Q: The target is a phage antirepressor KilAC domain-containing protein from Eubacteriales, possibly just one domain of it: MNQIASSKNSLLVREVAKVISKSNGIIIGEKRLYEKLRVWGLVFKNSTEPKQFAVEKGYLETVEGTRETSTGVFTYRTTRVTGKGQEYILKRLLKEEEEQLSMLS

The starting binder is a nanobody: QVQLVESGGGLVQAGDSLRLSCAASGRTSSISAMAWFRQAPGKEREFVAAIRLITGITYYADSVRGRFTISKDNAKNTVNLRMNSLKSEDTAIYYCAALRSYDDDDDGGGIEIIYWGQGTQVTVSS

The two are predicted to dock like this:
């Protein structure tokens, strides 16, 4: 069972999209989910980098890695979604779907 | 290839309860949710309630929240709408609809109606 707010249980945005699609029947891919994160103010525009608000609320985190190339050692940063962030995203997606259903007709 | 058949409509008095049912038959594998819509005379058709078939998550229009309950019976492949505390404003033709969720990279993801039932009349007299 996933522990709420544990960084050990964090997922890539792509993985969150797959989990939500399987678990809740909301069809959403990584590209679309990132677009929503930007609109909601959790990620910088034209970027995958979390905004400070998202990190402070405990929704998103950045994991640093290194890679060795012929020209040197480079660092890279990967955005991950915490358990708390996954819950927030799901709740917000369900609310948006409710609004969409109300506009069908 | 899906047929939706509504039943349970009728004439009732304000304050009464009524239960509508929608039976789905055929190739239902593409259906992610079932919903009720209604259309009163001279008005546009409007959303009433929906239920996701796998998860059981329910949605309601504000005008019916707390009075109507949508539920599913997987064994009978049916979706029900229990309507309590009916008002004259609830008078309408009620349509069952089958919905599919999708993700379209060009237009974004969403939910769309793919099949409609024939409708059943509900009339609430004061």
């Amino acid at each position: 069972m996933n522990q709420i707010a544990s960084s050990k249980n964090s997922l890539l945005v792509r993985e969150v999209a797959k989990v939500i699609s399987k678990s809740n029947g909301i069809i959403i891919g990584e590209k679309r989910l990132y677009e929503k994160l930007r609109v909601w103010g959790l990620v910088f525009k034209n970027s995958t980098e979390p905004k400070q608000f998202a990190v402070e609320k405990g929704y998103l985190e950045t994991v640093e890695g290194t890679r060795e190339t012929s020209t040197g050692v480079f660092t890279y940063r990967t955005t991950r979604v915490t358990g708390k962030g996954q819950e927030y995203i799901l709740k917000r997606l369900l609310k948006e779907e409710e609004e969409q259903l109300s506009m069908l007709s | 290839q899906v047929q939706l058949v509504e039943s349970g409509g009728g004439l009732v008095q304000a304050g009464d309860s009524l239960r509508l049912s929608c039976a789905a038959s055929g190739r239902t594998s593409s259906i992610s949710a079932m919903a009720w819509f209604r259309q009163a005379p001279g008005k546009e058709r409007e959303f009433v309630a929906a239920i996701r078939l796998i998860t059981g998550i329910t949605y309601y229009a504000d005008s019916v929240r707390g009075r109507f309950t949508i539920s599913k019976d997987n064994a009978k492949n049916t979706v029900n709408l229990r309507m309590n505390s009916l008002k004259s404003e609830d008078t309408a033709i009620y349509y069952c609809a089958a919905l599919r969720s999708y993700d379209d990279d060009d237009d974004g993801g969403g939910i769309e109606i793919i099949y409609w039932g024939q409708g059943t009349q509900v009339t609430v007299s004061s």

Where do they meet?

A: The nanobody's CDR2 and CDR3 cover the target's Asn24 to Arg32 stretch and, with framework help, its helix and tail from Leu94 to Leu104. Numbering is sequential along each chain. All structures and binding effects here are computed from models, not measured.

Q: What happens with binder Ser32 to Gly, Leu53 to Ser and Gly109 to Leu?

A: Ser32 in CDR1 and Leu53 in CDR2 have no steady contact, while Gly109 in CDR3 grazes target Arg32 and Gln100. Predicted binding is far weaker. No reliable pose emerges, leaving the cause open.

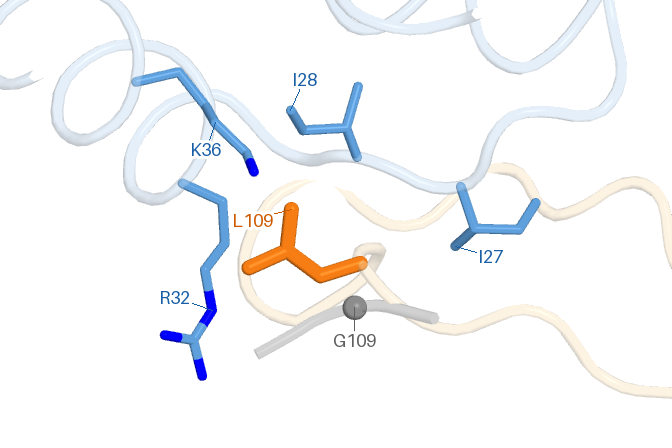
Gly109 to Leu near target Ile27, Ile28, Arg32 and Lys36, with old side chains gray, new ones orange and target residues blue. These views use one predicted model apiece and draw its polar contacts as dashes; only those that persist from model to model count as bonds in the text.

Q: And Arg52 to Leu with Asp105 to Arg?

A: Arg52 in CDR2 hydrogen-bonds to the target's Gly25 backbone, rests against Ile26 and forms a salt bridge with Glu97. Asp105 in CDR3 brushes target Arg32. Computed binding goes down sharply, and the pose is uncertain. Losing the bridge or bringing two arginines together could be responsible.

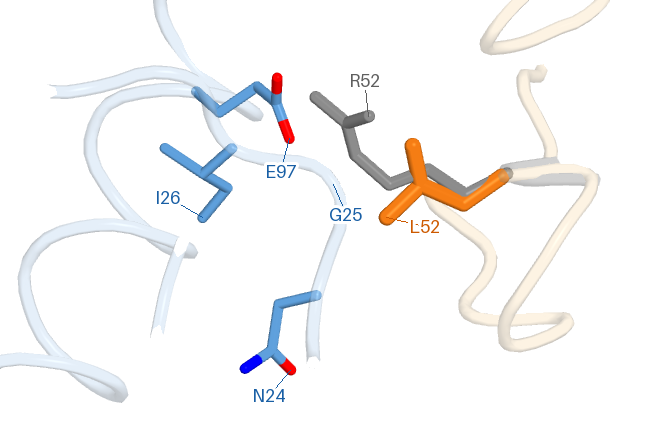
Arg52 to Leu, overlaid on the earlier pose, near target Gly25, Ile26 and Glu97.

Q: What about Ser101 to Ala and Gly110 to Thr, both in CDR3?

A: Ser101 lies against target Ile27, and Gly110 skims Gln100. The pair is predicted to destabilize the complex. Without a dependable pose, contacts cannot say why.

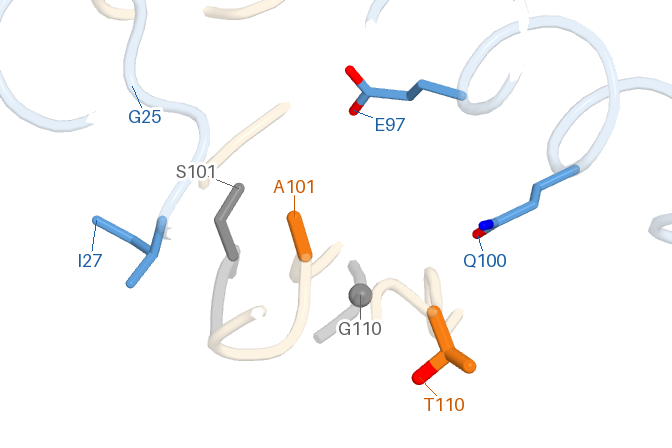
Ser101 to Ala and Gly110 to Thr near target Ile27, Glu97 and Gln100.

Q: Asp105 to Asn with Gly110 to Ser?

A: The originals lightly touch target Arg32 and Gln100, respectively. Predicted binding is weaker, with no settled pose. The charge at 105 or glycine's flexibility may matter.

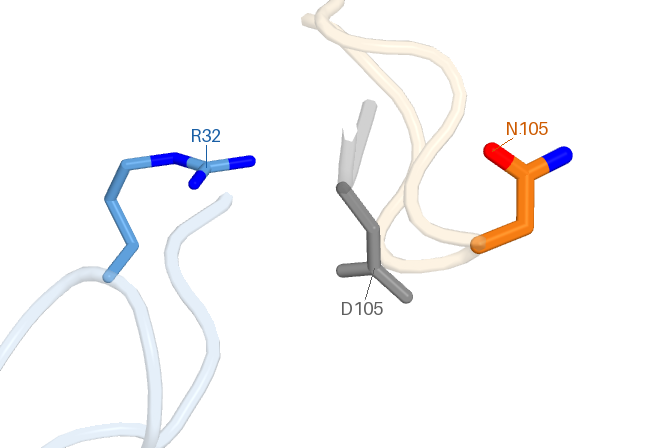
Asp105 to Asn, overlaid on the earlier pose, near target Arg32.

Q: How do Tyr59 to Thr and Gly108 to Asp fare?

A: Tyr59 in CDR2 hydrogen-bonds to target Glu97 and covers Glu98 and Leu101. Gly108 in CDR3 grazes target Arg32. Computed binding goes down steeply. The pose is unreliable, but threonine may be too short to cover that helix.

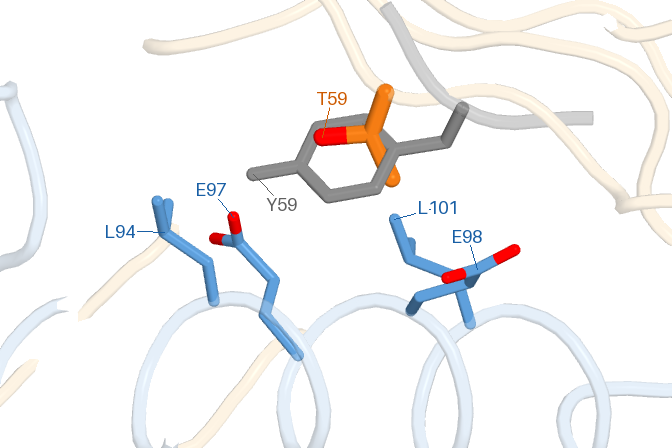
Tyr59 to Thr near target Glu97, Glu98 and Leu101.

Q: Asp103 to Ile with Gly110 to Lys?

A: Asp103 in CDR3 contacts target Ile27 and Ile28, hydrogen-bonds to the Gly29 backbone and pairs with Arg32. Gly110 skims target Gln100. Predicted binding is weaker, and no clear pose forms. This is another setback involving Gly110, though never alone.

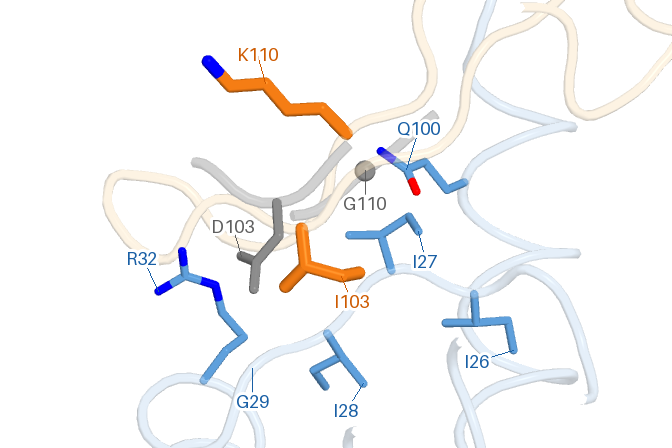
Asp103 to Ile and Gly110 to Lys, overlaid on the earlier pose, near target Ile28, Arg32 and Gln100.

Q: What if Ala50 and Tyr102 both become Arg?

A: Ala50 in CDR2 just reaches target Leu101, and Tyr102 in CDR3 brushes Ile27. These replacements are predicted to destabilize the complex greatly. The pose is unresolved, though charges may sit poorly beside those hydrophobic residues.

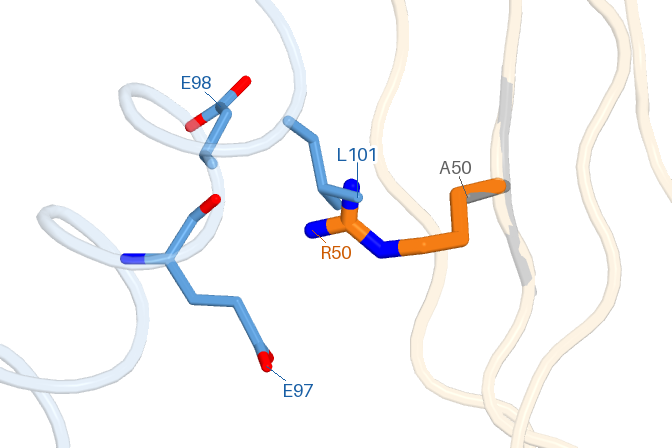
Ala50 to Arg, overlaid on the earlier pose, near target Glu97, Glu98 and Leu101.

Q: And Ala33 to Leu with Ile54 to Lys?

A: Neither Ala33 in CDR1 nor Ile54 in CDR2 contacts the target steadily. Predicted binding is far stronger, making this candidate the running best. Leu33 grazes target Leu101, and Lys54 hydrogen-bonds to the Lys22 backbone. The longer side chains plausibly span gaps, but their contributions cannot be separated.

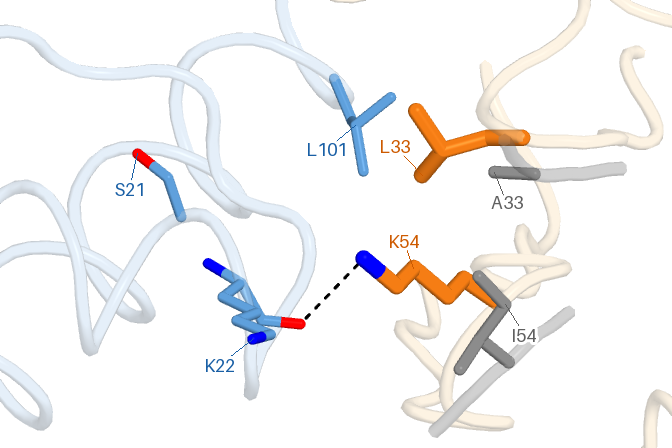
Ile54 to Lys and Ala33 to Leu near target Ser21, Lys22 and Leu101.

Q: On that design, what do Tyr59 to Phe, Leu99 to Tyr and Asp103 to Trp do?

A: Tyr59 and Asp103 hold their contacts with the target's helix and loop, while Leu99 in CDR3 skims target Leu101 and Leu104. Computed binding goes down sharply. No trustworthy pose results; the bulkier rings at 99 and 103 may crowd the interface.

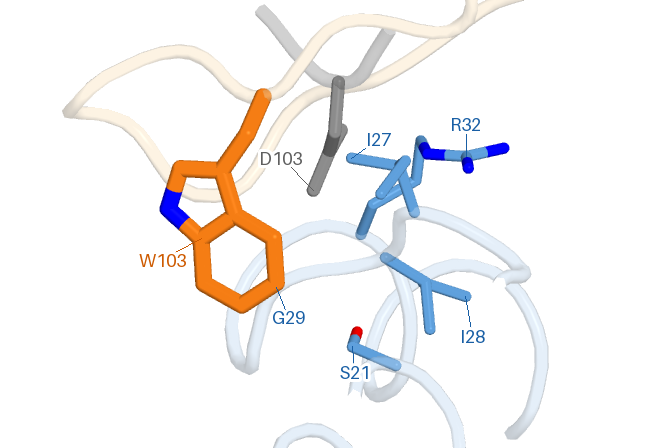
Asp103 to Trp, overlaid on the earlier pose, near target Ile27, Ile28 and Arg32.

Q: Tyr59 to Phe with Gly110 to Glu?

A: Tyr59 hydrogen-bonds to target Glu97, and Gly110 brushes Arg32 and Gln100. Predicted binding is weaker. Phe59 covers the helix without that bond, and Glu110 only grazes target Gln100. Binder Ser101 and Asp103 lose contacts with the target loop, suggesting that replacing the glycine disturbs CDR3.

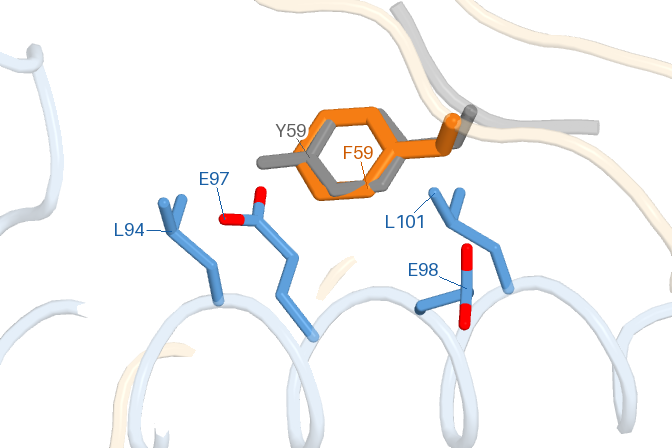
Tyr59 to Phe near target Leu94, Glu97, Glu98 and Leu101.

Q: What about Arg52 to Ile and Gly109 to Asp?

A: Arg52 links target Gly25 and Ile26 to Glu97, while Gly109 skims Arg32. This candidate is predicted to destabilize the complex severely. Its pose is uncertain, but isoleucine, like leucine, cannot supply the salt bridge.

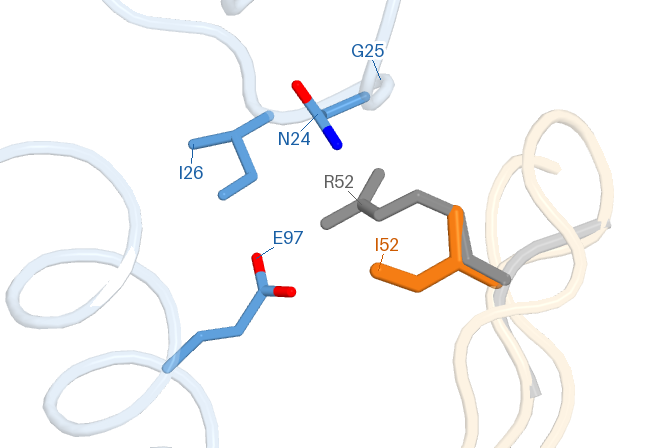
Arg52 to Ile, overlaid on the earlier pose, near target Gly25, Ile26 and Glu97.

Q: Asp107 to Gly with Ile111 to Val, both in CDR3?

A: Asp107 has no steady partner, and Ile111 rests on target Glu97 and Leu101. Computed binding goes up, so both join the running best. Gly107 brushes target Arg32, while Val111 contacts Glu97 and hydrogen-bonds through its backbone to Gln100. Binder Arg52 and Lys54 gain contact with target Asn24. Smaller residues may let the loops settle closer.

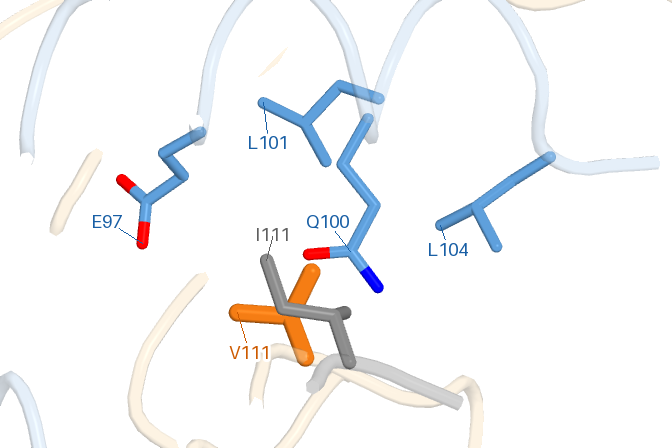
Ile111 to Val near target Glu97, Gln100, Leu101 and Leu104.

Q: How about Ile57 to Phe, Tyr59 to Met and Asp106 to Glu?

A: Ile57 in CDR2 leans on target Leu94, Tyr59 bonds to Glu97, and Asp106 in CDR3 grazes Lys31. Predicted binding is about the same, so the running best stands. Phe57 and Glu106 keep those contacts, while Met59 covers only target Glu98 and Leu101. Coverage at 59 may matter more than the hydrogen bond.

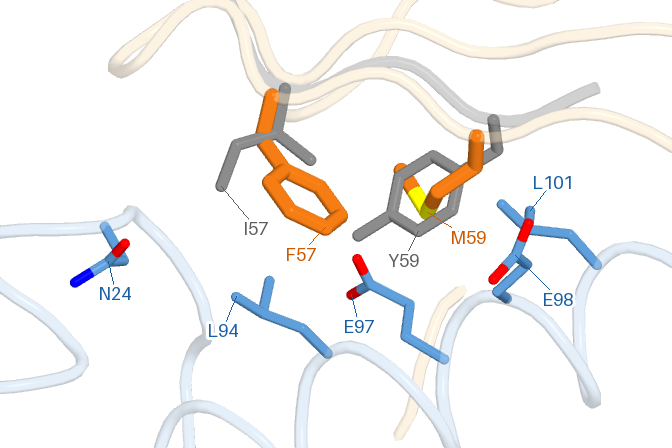
Tyr59 to Met and Ile57 to Phe near target Leu94, Glu97, Glu98 and Leu101.

Q: Thr55 to Gln with Asp103 to Phe?

A: Thr55 in CDR2 touches target Asn24, and Asp103 engages Ile27 through Gly29 and Arg32. Computed binding goes down steeply. Gln55 hydrogen-bonds to the target's Ser23 and Asn24 backbone, and Phe103 reaches Ile26, Lys36 and Leu93. However, the salt bridge at 103 disappears, and binder Arg52 and Lys54 stop pressing on Asn24. Either new side chain may displace its neighbors.

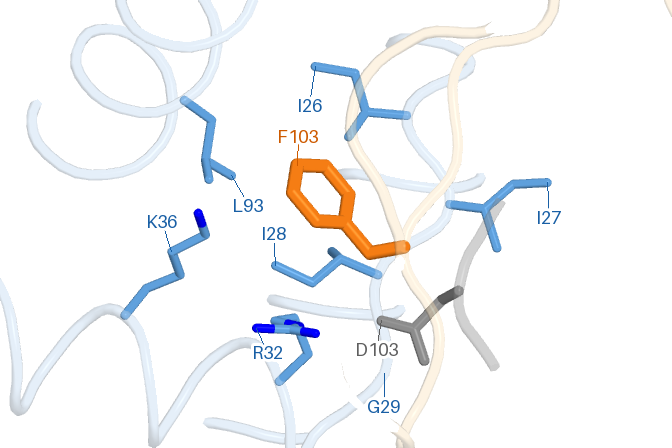
Asp103 to Phe near target Ile26, Ile28, Arg32, Lys36 and Leu93.

Q: And Gly107 to Gln with Gly108 to Asp?

A: Both glycines lightly touch target Arg32. Predicted binding is far weaker, although Gln107's backbone hydrogen-bonds to that arginine and Asp108 forms a salt bridge with it. Binder Leu33 loses target Glu97, and Arg52 and Lys54 lose Asn24. A stiffer CDR3 may shift the whole fit.

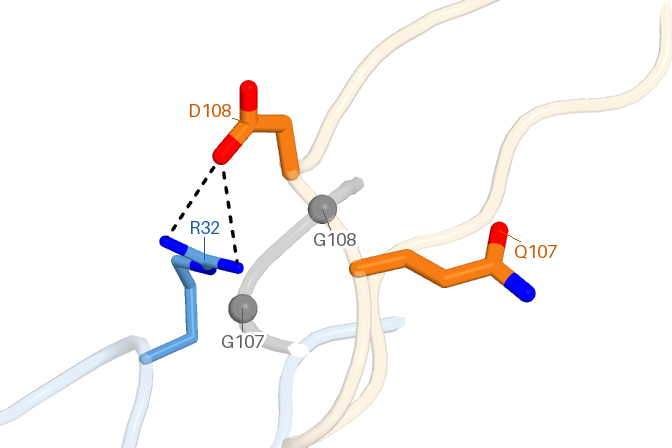
Gly107 to Gln and Gly108 to Asp near target Arg32.

Q: What about Asp103 to Ile, Asp106 to Ser and Gly109 to Leu?

A: Asp103 pairs with target Arg32 beside Ile27 and Ile28, Asp106 grazes Lys31, and Gly109 skims Arg32. The trio is predicted to stabilize the complex and becomes the running best. Ile103 nestles against target Ile28, Arg32 and Lys36, with backbone hydrogen bonds to Ile27 and Arg32. Leu109 covers target Leu93, Glu96 and Glu97, while Ser106 brushes Glu35 and Val39. Added nonpolar contact probably helps. Ile103 and Leu109 each appeared in a weaker candidate earlier, so context seems important.

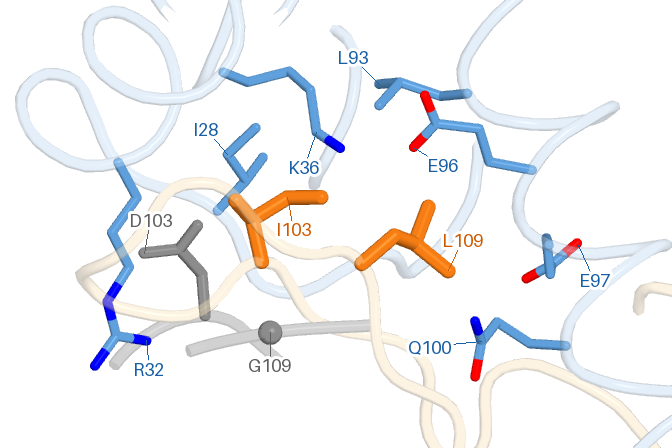
Asp103 to Ile and Gly109 to Leu, with the old binder overlaid on the new pose, near target Ile28, Arg32, Leu93 and Glu97.

Q: Which design is best overall?

A: That last candidate, whose predicted binding is far stronger than the start's, with a confidently modelled interface. It carries Leu33, Lys54, Ile103, Ser106, Gly107, Leu109 and Val111: QVQLVESGGGLVQAGDSLRLSCAASGRTSSISLMAWFRQAPGKEREFVAAIRLKTGITYYADSVRGRFTISKDNAKNTVNLRMNSLKSEDTAIYYCAALRSYIDDSGGLGVEIIYWGQGTQVTVSS

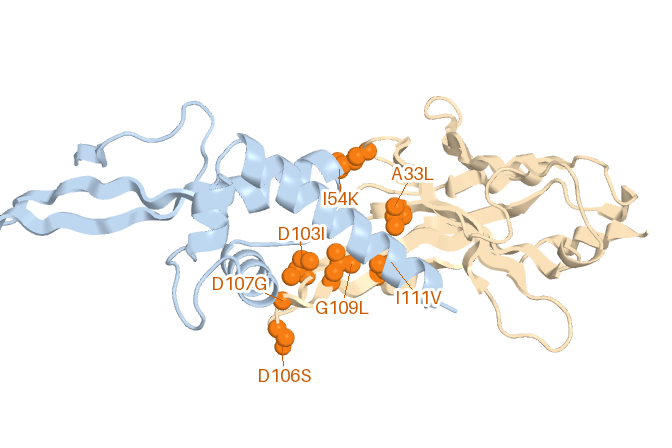
The whole final complex, with the target pale blue, the binder pale orange and side chains changed from the start as orange spheres.

Q: What does this target want from a binder?

A: The predictions favor binder Arg52 and Asp105 opposite target Glu97 and Arg32, and Lys54 along the target's Lys22 to Gly25. Binder Ser101 and Ile103 pair their backbones with target Ile27. The target's surface from Leu93 to Leu104 suits hydrophobic cover from binder Leu33, Phe37, Phe47, Leu109, Val111 and Ile113, plus a large residue such as Tyr59.

They favor keeping glycine at binder positions 107, 108 and 110, and avoiding aromatic rings at 103, aliphatic residues at 52 and arginine at 50 or 102. Because replacements always come in groups, each preference is an inference.